Student: How can a binder grip a surface where exposed hydrophobic side chains lie among charged groups and backbone that water readily solvates? That is the problem posed by this bacterial gamma-butyrobetaine hydroxylase-like N-terminal domain-containing protein.

The target sequence is: MVLVKKKAKPEKIILSEDIYILWRDGHESHISYFDLRDACPCASCVDELSGEKTLDSNTIPKDIRPLKSEYVGNYALRVYWSDKHDTGIFHYKMLRDFEKST

The starting minibinder, of 94 residues, is: SEAFLVRAARYLVELFDDILDDDDDDDDDNAELKRSPNFRRAYRIAKDFLRGGGRRSAARRVWRRIRRLLRSEGDPLAALFRSALVMARREARQ

Computed backbone of the complex, before any changes:
């Protein structure tokens, strides 16, 4: 008996020209490096009380690239950026919903 | 704005649900987290706030309580809290 999976979890994550994610339900995500870096949720990029973005997008190098990434538990991805920013931890739900316009 | 913090609380509950509800998790990666009293209390506070109608006048106070609990659990959980803020901000940009 096969149980139906209720949640999308990453099957494969590839760092090439963008961040490519193949989700276990078959969905595919492509997220540009600049856009993900710009959306960094760390304490230096987001005010925790107002939710206001404190990161100035103009300070992000146009050629920003990940140097490496690592899993955080089974729920998030930590990315180490070429501008030496390494505090970005991105929940998979955020990554999955990243491209949705709202 | 406090409407924003209500949206953030909703996303935070979704992120908590994703972590707590997944019995398909075959390893210990989240086990210590799931047993943490501060993690579970933060989740309960967020859910109770939303069940109570998510009153804008209480949103900032509720959010500060949740922040303090999650920050005490270390950086990966503080990032979860901030991920909810980012998701709420992106939704508001329609």
């Amino acid at each position: 008996m096969v149980l139906v999976k209720k949640k999308a979890k990453p099957e494969k994550i590839i760092l090439s020209e963008d961040i490519y994610i193949l989700w276990r339900d078959g969905h595919e995500s492509h997220i540009s490096y600049f856009d993900l870096r710009d959306a960094c949720p760390c304490a230096s990029c987001v005010d925790e009380l107002s939710g206001e973005k404190t990161l100035d997008s103009n300070t992000i190098p146009k050629d920003i690239r990940p140097l490496k990434s690592e899993y955080v538990g089974n729920y998030a991805l930590r990315v180490y950026w070429s501008d030496k920013h390494d505090t970005g931890i991105f929940h998979y739900k955020m990554l999955r919903d990243f491209e949705k316009s709202t | 704005s406090e409407a924003f913090l209500v949206r953030a609380a909703r996303y935070l509950v979704e992120l908590f649900d994703d972590i707590l509800d997944d019995d398909d998790d075959d390893d210990d990666d989240n086990a210590e987290l799931k047993r943490s009293p501060n993690f579970r209390r933060a989740y309960r506070i967020a859910k109770d706030f939303l069940r109570g109608g998510g009153r804008r006048s209480a949103a900032r106070r509720v959010w500060r309580r949740i922040r303090r609990l999650l920050r005490s659990e270390g950086d990966p959980l503080a990032a979860l809290f901030r991920s909810a803020l980012v998701m709420a901000r992106r939704e508001a940009r329609q």

Tutor: It needs to cover the nonpolar patches while offering partners to the polar groups it buries. Here the binder's fifth helix lies against target Pro41, Val46, Ile89 and Met94, while binder Arg67 and Arg82 form salt bridges with target Glu48. All the structures and binding effects we discuss are computed, not measured.

Student: What happens on changing binder Arg90 to Lys?

Tutor: That is predicted to weaken binding, so the starting design remains the incumbent, our best so far. Arg90, in the fifth helix, rests against target Phe98 and hydrogen-bonds to its backbone. Lysine keeps the charge but hardly reaches that residue, suggesting that arginine's length and guanidinium group matter.

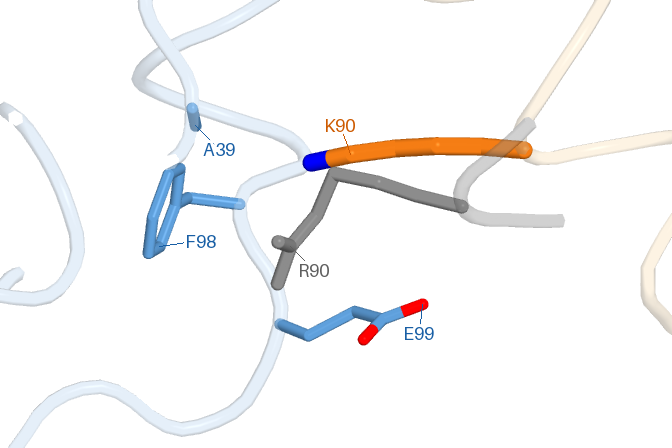
Arg90 to Lys near target Phe98 and Glu99, with the old side chain gray, the new one orange and target residues blue. Only one of the repeated predictions is pictured each time, with dashes for its possible hydrogen bonds; the discussion ignores those that don't recur across predictions.

Student: And binder Pro76 to Glu?

Tutor: The edit is predicted to be neutral, and proline stays. Either residue at this fifth-helix position contacts target Val72, so the contact apparently does not require proline's ring.

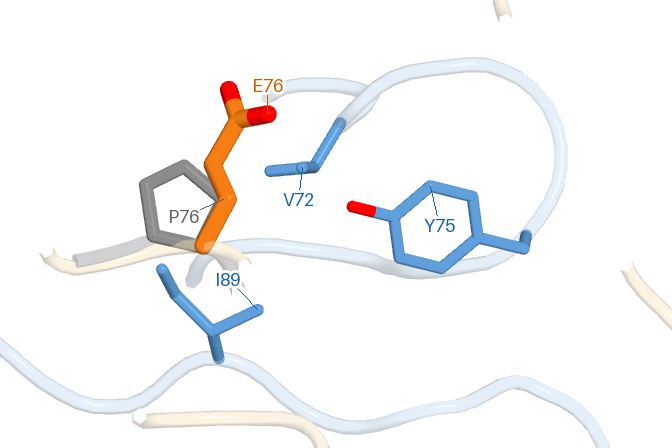
Pro76 to Glu, with target Val72, Tyr75 and Ile89.

Student: What about binder Ser83 to Asn?

Tutor: It is predicted to strengthen binding, and this design becomes the incumbent. Serine, midway along the fifth helix, only grazes the target. Asparagine fits against target Pro41 and His91 and hydrogen-bonds to the backbone of Ile89 and His91. Its amide can both donate and accept hydrogen bonds, which probably suits this exposed stretch of strand.

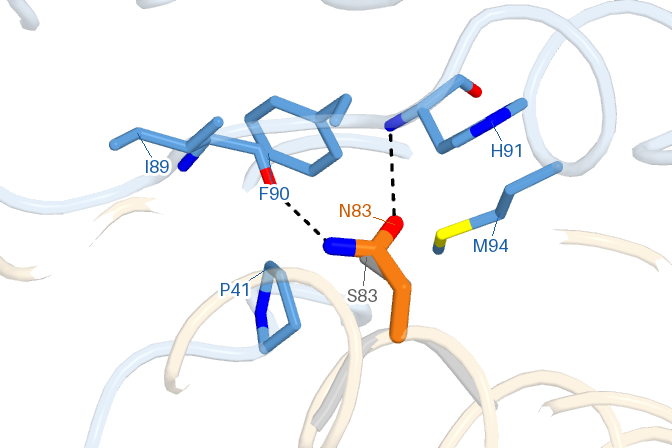
Ser83 to Asn among target Pro41, Ile89, His91 and Met94.

Student: With Asn83 in place, how does binder Val86 to Ile fare?

Tutor: The prediction is weaker binding, so valine is retained. From the fifth helix it touches target Pro41 and Met94; isoleucine keeps both and adds target Val46. Binder Pro76 also meets target Val72. These added contacts do not explain the setback, though the larger side chain may fit less comfortably.

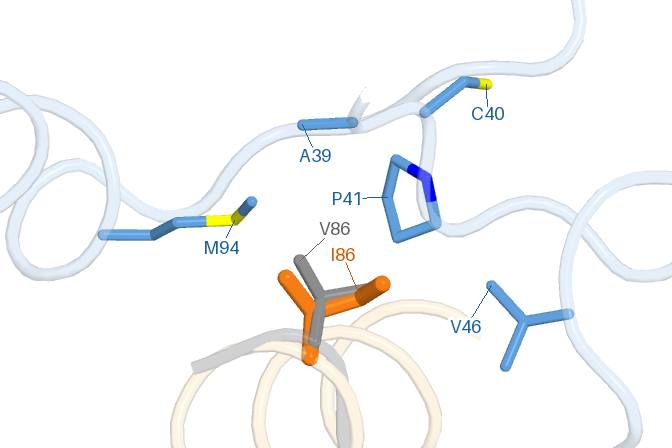
Val86 to Ile beside target Pro41, Val46 and Met94.

Student: Suppose a design combines binder Asn30 to Gln and Leu33 to Thr?

Tutor: Together they are predicted to be beneficial, and both enter the incumbent. In the second helix, Asn30 hydrogen-bonds to target Asn74, and both original residues lean on target Tyr75. In this model Gln30 only skims the target and Thr33 has no lasting contact. Elsewhere, binder Asp75 and Pro76 gain contacts with target Ile89 and Val72, while binder Leu80 leaves target His91. The binder may settle differently, but neither edit can be credited alone.

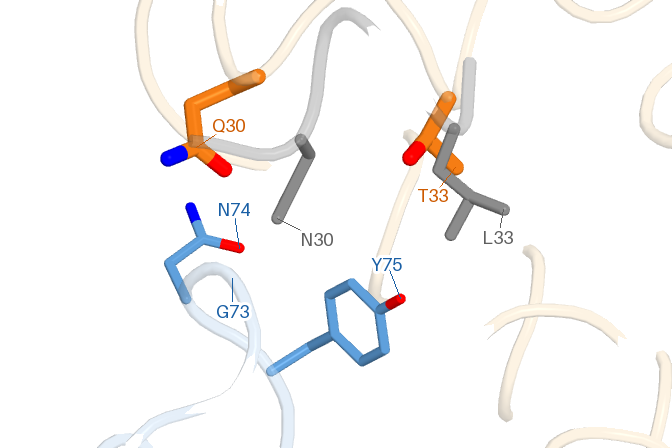
Asn30 to Gln and Leu33 to Thr, with target Gly73, Asn74 and Tyr75.

Student: What does binder Leu85 to Arg do?

Tutor: It is predicted to weaken binding greatly and is dropped. Leucine, on the fifth helix, nestles against target Val46, Glu48 and Gly51. Arginine trades that packing for hydrogen bonds to the backbone of target Glu48 and Leu49, while binder Trp63 loses its own hydrogen bond to that loop. The new bonds seem a poor substitute for a snug nonpolar fit.

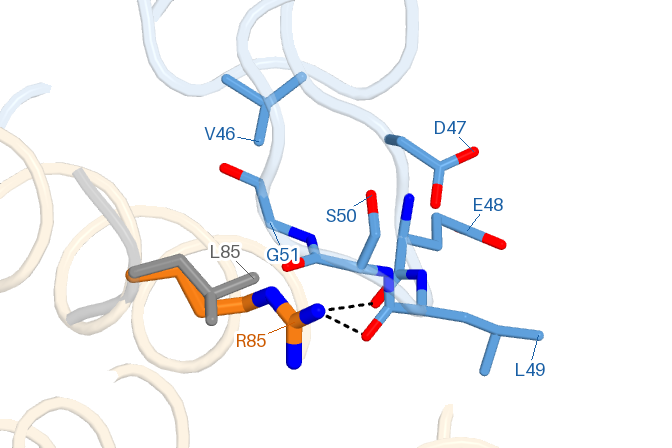
Leu85 to Arg beside the target stretch from Val46 to Gly51.

Student: How about binder Phe4 to Leu?

Tutor: Predicted binding is about the same, so Phe4 stays. Its ring, in the first helix, touches target Gly51, which leucine scarcely reaches. Binder Arg89 also loses its hydrogen bond to that glycine, while binder Gln94 gains contact with target Ser101. These shifts may be minor or may offset each other.

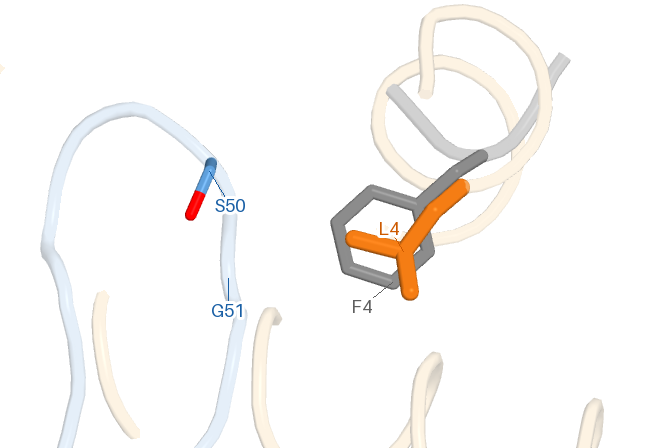
Phe4 to Leu near target Ser50 and Gly51.

Student: And binder Asn83 to Phe together with Arg89 to Gln?

Tutor: This pair is predicted to be strongly deleterious, and neither is kept. Phe83 contacts target His91 and Met94, but its ring cannot make asparagine's hydrogen bonds. Farther along the helix, Gln89 touches target Gly51 but lacks arginine's hydrogen bond there and its contact with target Lys53. Lost backbone bonds are a plausible cause, though this design cannot apportion the damage.

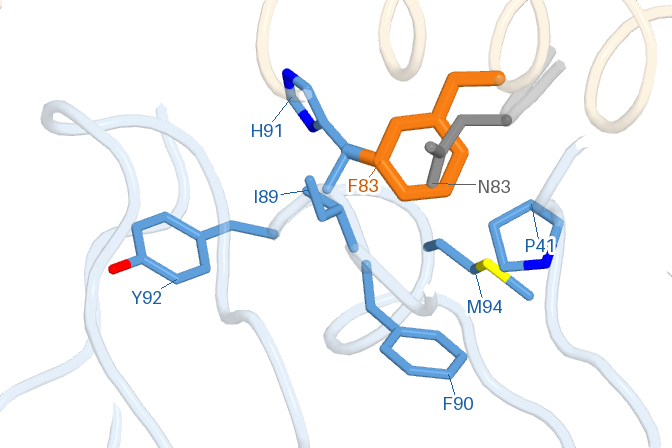
Asn83 to Phe among target Pro41, Ile89, His91 and Met94.

Student: What follows from binder Ile19 to Ala?

Tutor: Binding is predicted to weaken, leaving the incumbent unchanged. Both residues reach target Tyr75 from the first helix, but alanine's methyl group presumably covers less of the aromatic ring. Among other shifts, binder Leu85 loses contact with target Val46, which could contribute.

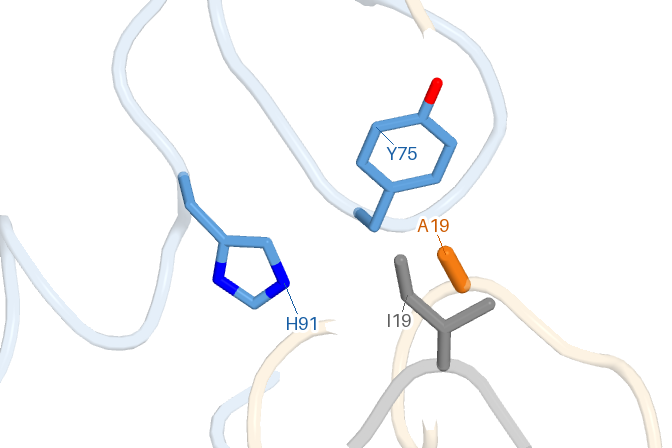
Ile19 to Ala, with target Tyr75 and His91.

Student: What about binder Arg64 to Lys?

Tutor: The predicted effect is neutral, and arginine remains. Both side chains merely brush target Leu49 from the fourth helix, so there appears to be little interaction to lose.

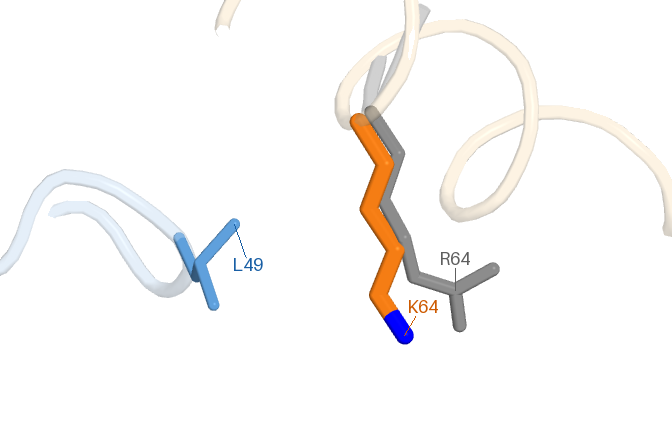
Arg64 to Lys near target Leu49.

Student: How does a design with binder Phe4 to Ile and Ala79 to Thr compare?

Tutor: It is predicted to bind more weakly and is set aside. Ile4 gives up the contact with target Gly51. Thr79, in the fifth helix, meets target Ile89 as alanine does, but brings extra bulk and a hydroxyl to a hydrophobic neighbor. Binder Asp22 also loses a hydrogen bond to target Asn74. Either edit could be responsible.

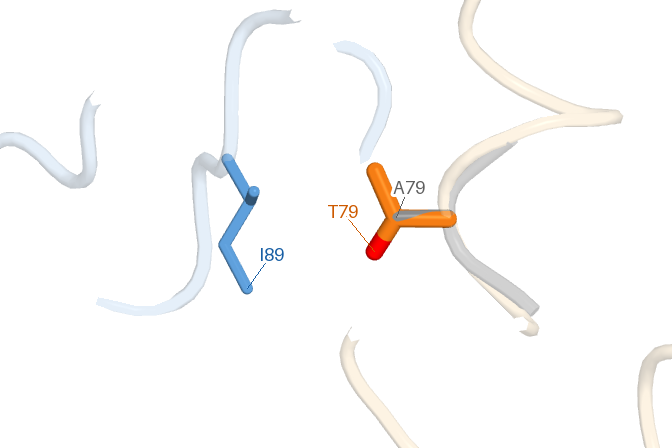
Ala79 to Thr beside target Ile89.

Student: And binder Asp23 to Thr with Gln94 to Glu?

Tutor: They are predicted to leave binding essentially unchanged and are not carried forward. Both lie in loops. Position 23 has no persistent target contact either way, and position 94 loses only a glancing approach to target Lys100, consistent with peripheral roles.

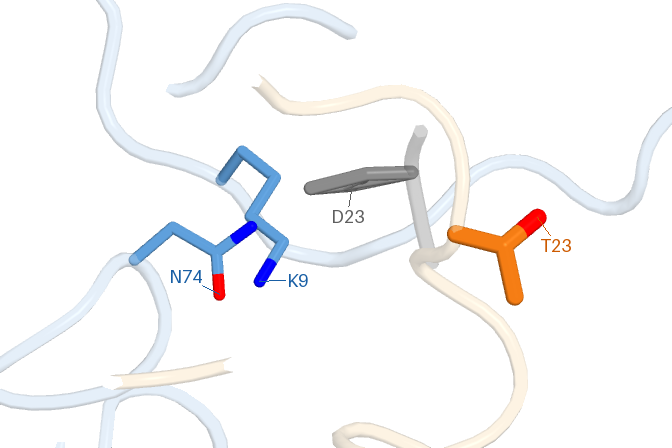
Asp23 to Thr, with target Lys9 and Asn74.

Student: What happens with binder Glu32 to Arg?

Tutor: This edit is predicted to strengthen binding and joins the incumbent. Neither residue, in the second helix, makes steady contact with the target, so direct contacts offer no explanation. Elsewhere, binder Asp18 gains a salt bridge to target Lys9, binder Asp24 a backbone hydrogen bond to target Asn74, and binder Asp27 a contact with target Gly73, while binder Asp22 loses its salt bridge to target Lys7. The charge reversal may help arrange the binder's very acidic neighboring loop.

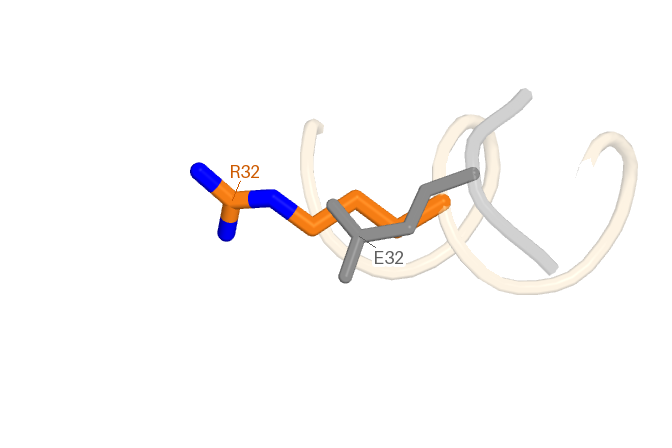
Glu32 to Arg, with no target residue close enough to be drawn.

Student: What about binder Glu14 to Asn plus Arg67 to Glu?

Tutor: The combination is predicted to be deleterious, so the incumbent stands. In the first helix, Asn14 removes a negative charge near target Asp97 but largely loses contact with target Lys93. In the fourth, Glu67 replaces a salt bridge to target Glu48 with a meeting of like charges. That repulsion is a likely contributor, although the edits are not tested separately.

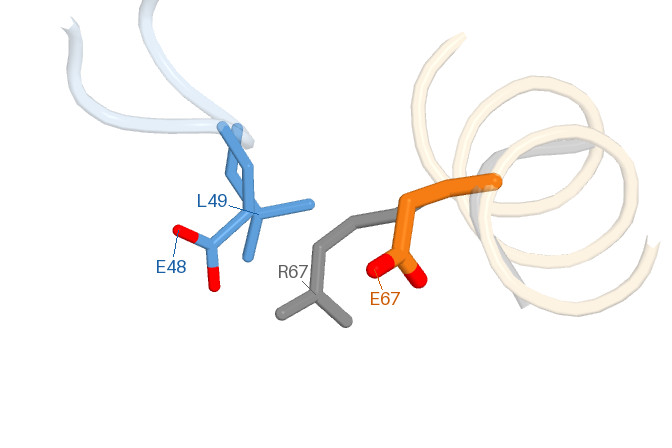
Arg67 to Glu beside target Glu48 and Leu49.

Student: Suppose binder Phe4 to Leu comes with Leu15 to Met?

Tutor: Weaker binding is predicted, and both are discarded. Leu4 withdraws from target Ser50 and Gly51. Leu15, also in the first helix, contacts target His91 and Lys93, whereas methionine keeps only His91. The salt bridge from binder Asp18 to target Lys9 disappears too. The neutral result for Leu4 alone points toward Met15, but that comparison involves an earlier incumbent.

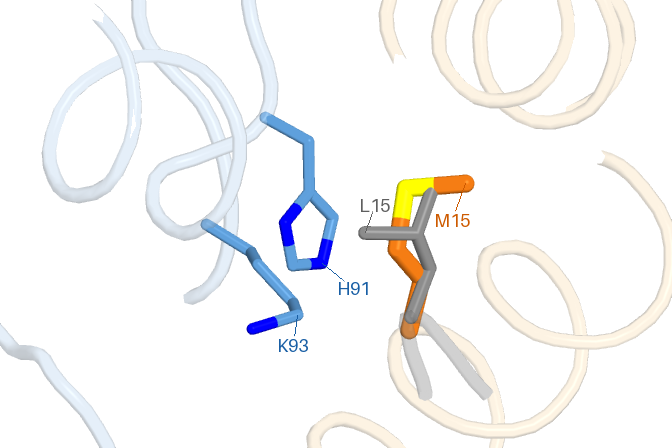
Leu15 to Met, with target His91 and Lys93.

Student: How does binder Asn83 to Met fare?

Tutor: It is predicted to weaken binding sharply, so asparagine stays. Methionine lies against target Pro41, Ile89, Phe90, His91 and Met94, a broader patch than asparagine covers, but forfeits the hydrogen bonds to the strand. This single edit suggests that satisfying the backbone matters more here than filling space, in keeping with the serine and phenylalanine designs.

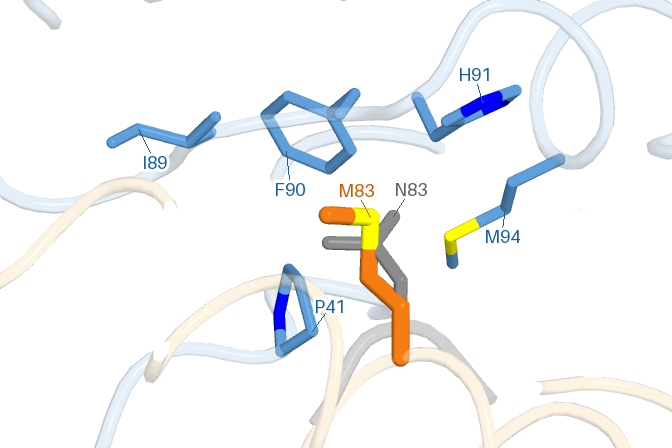
Asn83 to Met among target Pro41, Ile89, Phe90, His91 and Met94.

Student: And binder Arg64 to Ile?

Tutor: That is predicted to be neutral and is not adopted. Like arginine and lysine, isoleucine makes only marginal contact with target Leu49, so even the charge seems dispensable here.

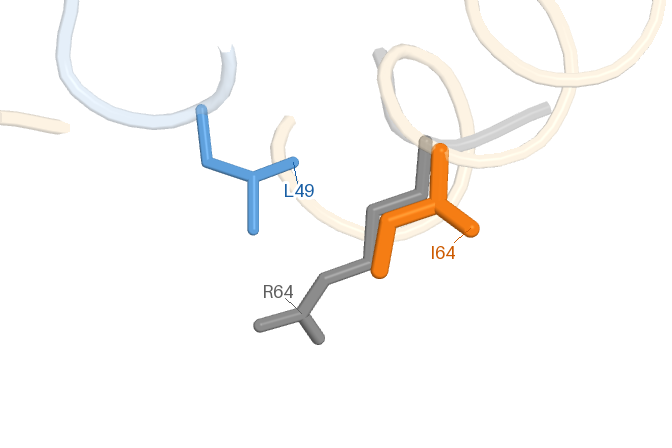
Arg64 to Ile near target Leu49.

Student: Which design is best overall?

Tutor: The incumbent carrying Ser83 to Asn, Asn30 to Gln, Leu33 to Thr and Glu32 to Arg. It is predicted to bind far better than the start, with a confidently modelled interface. In this complex, binder Gln30 and Thr33 do reach the target, hydrogen-bonding to its Asn74 backbone and Tyr75, respectively.

Its sequence is: SEAFLVRAARYLVELFDDILDDDDDDDDDQARTKRSPNFRRAYRIAKDFLRGGGRRSAARRVWRRIRRLLRSEGDPLAALFRNALVMARREARQ

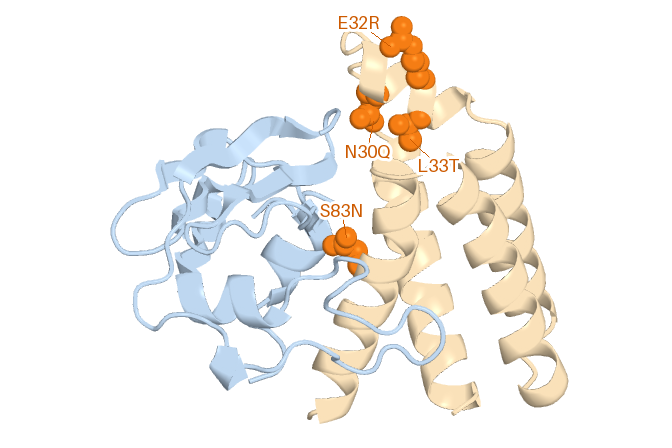
The whole final complex, with the target pale blue, the binder pale orange and side chains that differ from the start as orange spheres.

Student: So what does this target want from a binder?

Tutor: The predictions favor a fifth helix that combines backbone recognition with closely fitted nonpolar side chains. The clearest preferences are for an amide, binder Asn83, at the backbone of target Ile89 and His91, and for binder Leu85 against the target loop around Val46. They also favor binder Val86 by target Pro41 and Met94, binder Arg90 reaching target Phe98, and binder Ile19 covering target Tyr75.

Paired edits give less certain support to positive binder Arg67 near target Glu48, and to the binder's long Arg89, small Ala79, hydrophobic Leu15 and polar Gln30 and Thr33. Binder Arg32 seems to help indirectly, while binder positions 64 and 76 tolerate the substitutions tried. The predictions argue against exchanging the amide at binder position 83 for hydrophobic bulk, putting arginine at 85, enlarging 86, shortening 19 or 90, and probably against facing target Glu48 with another acid.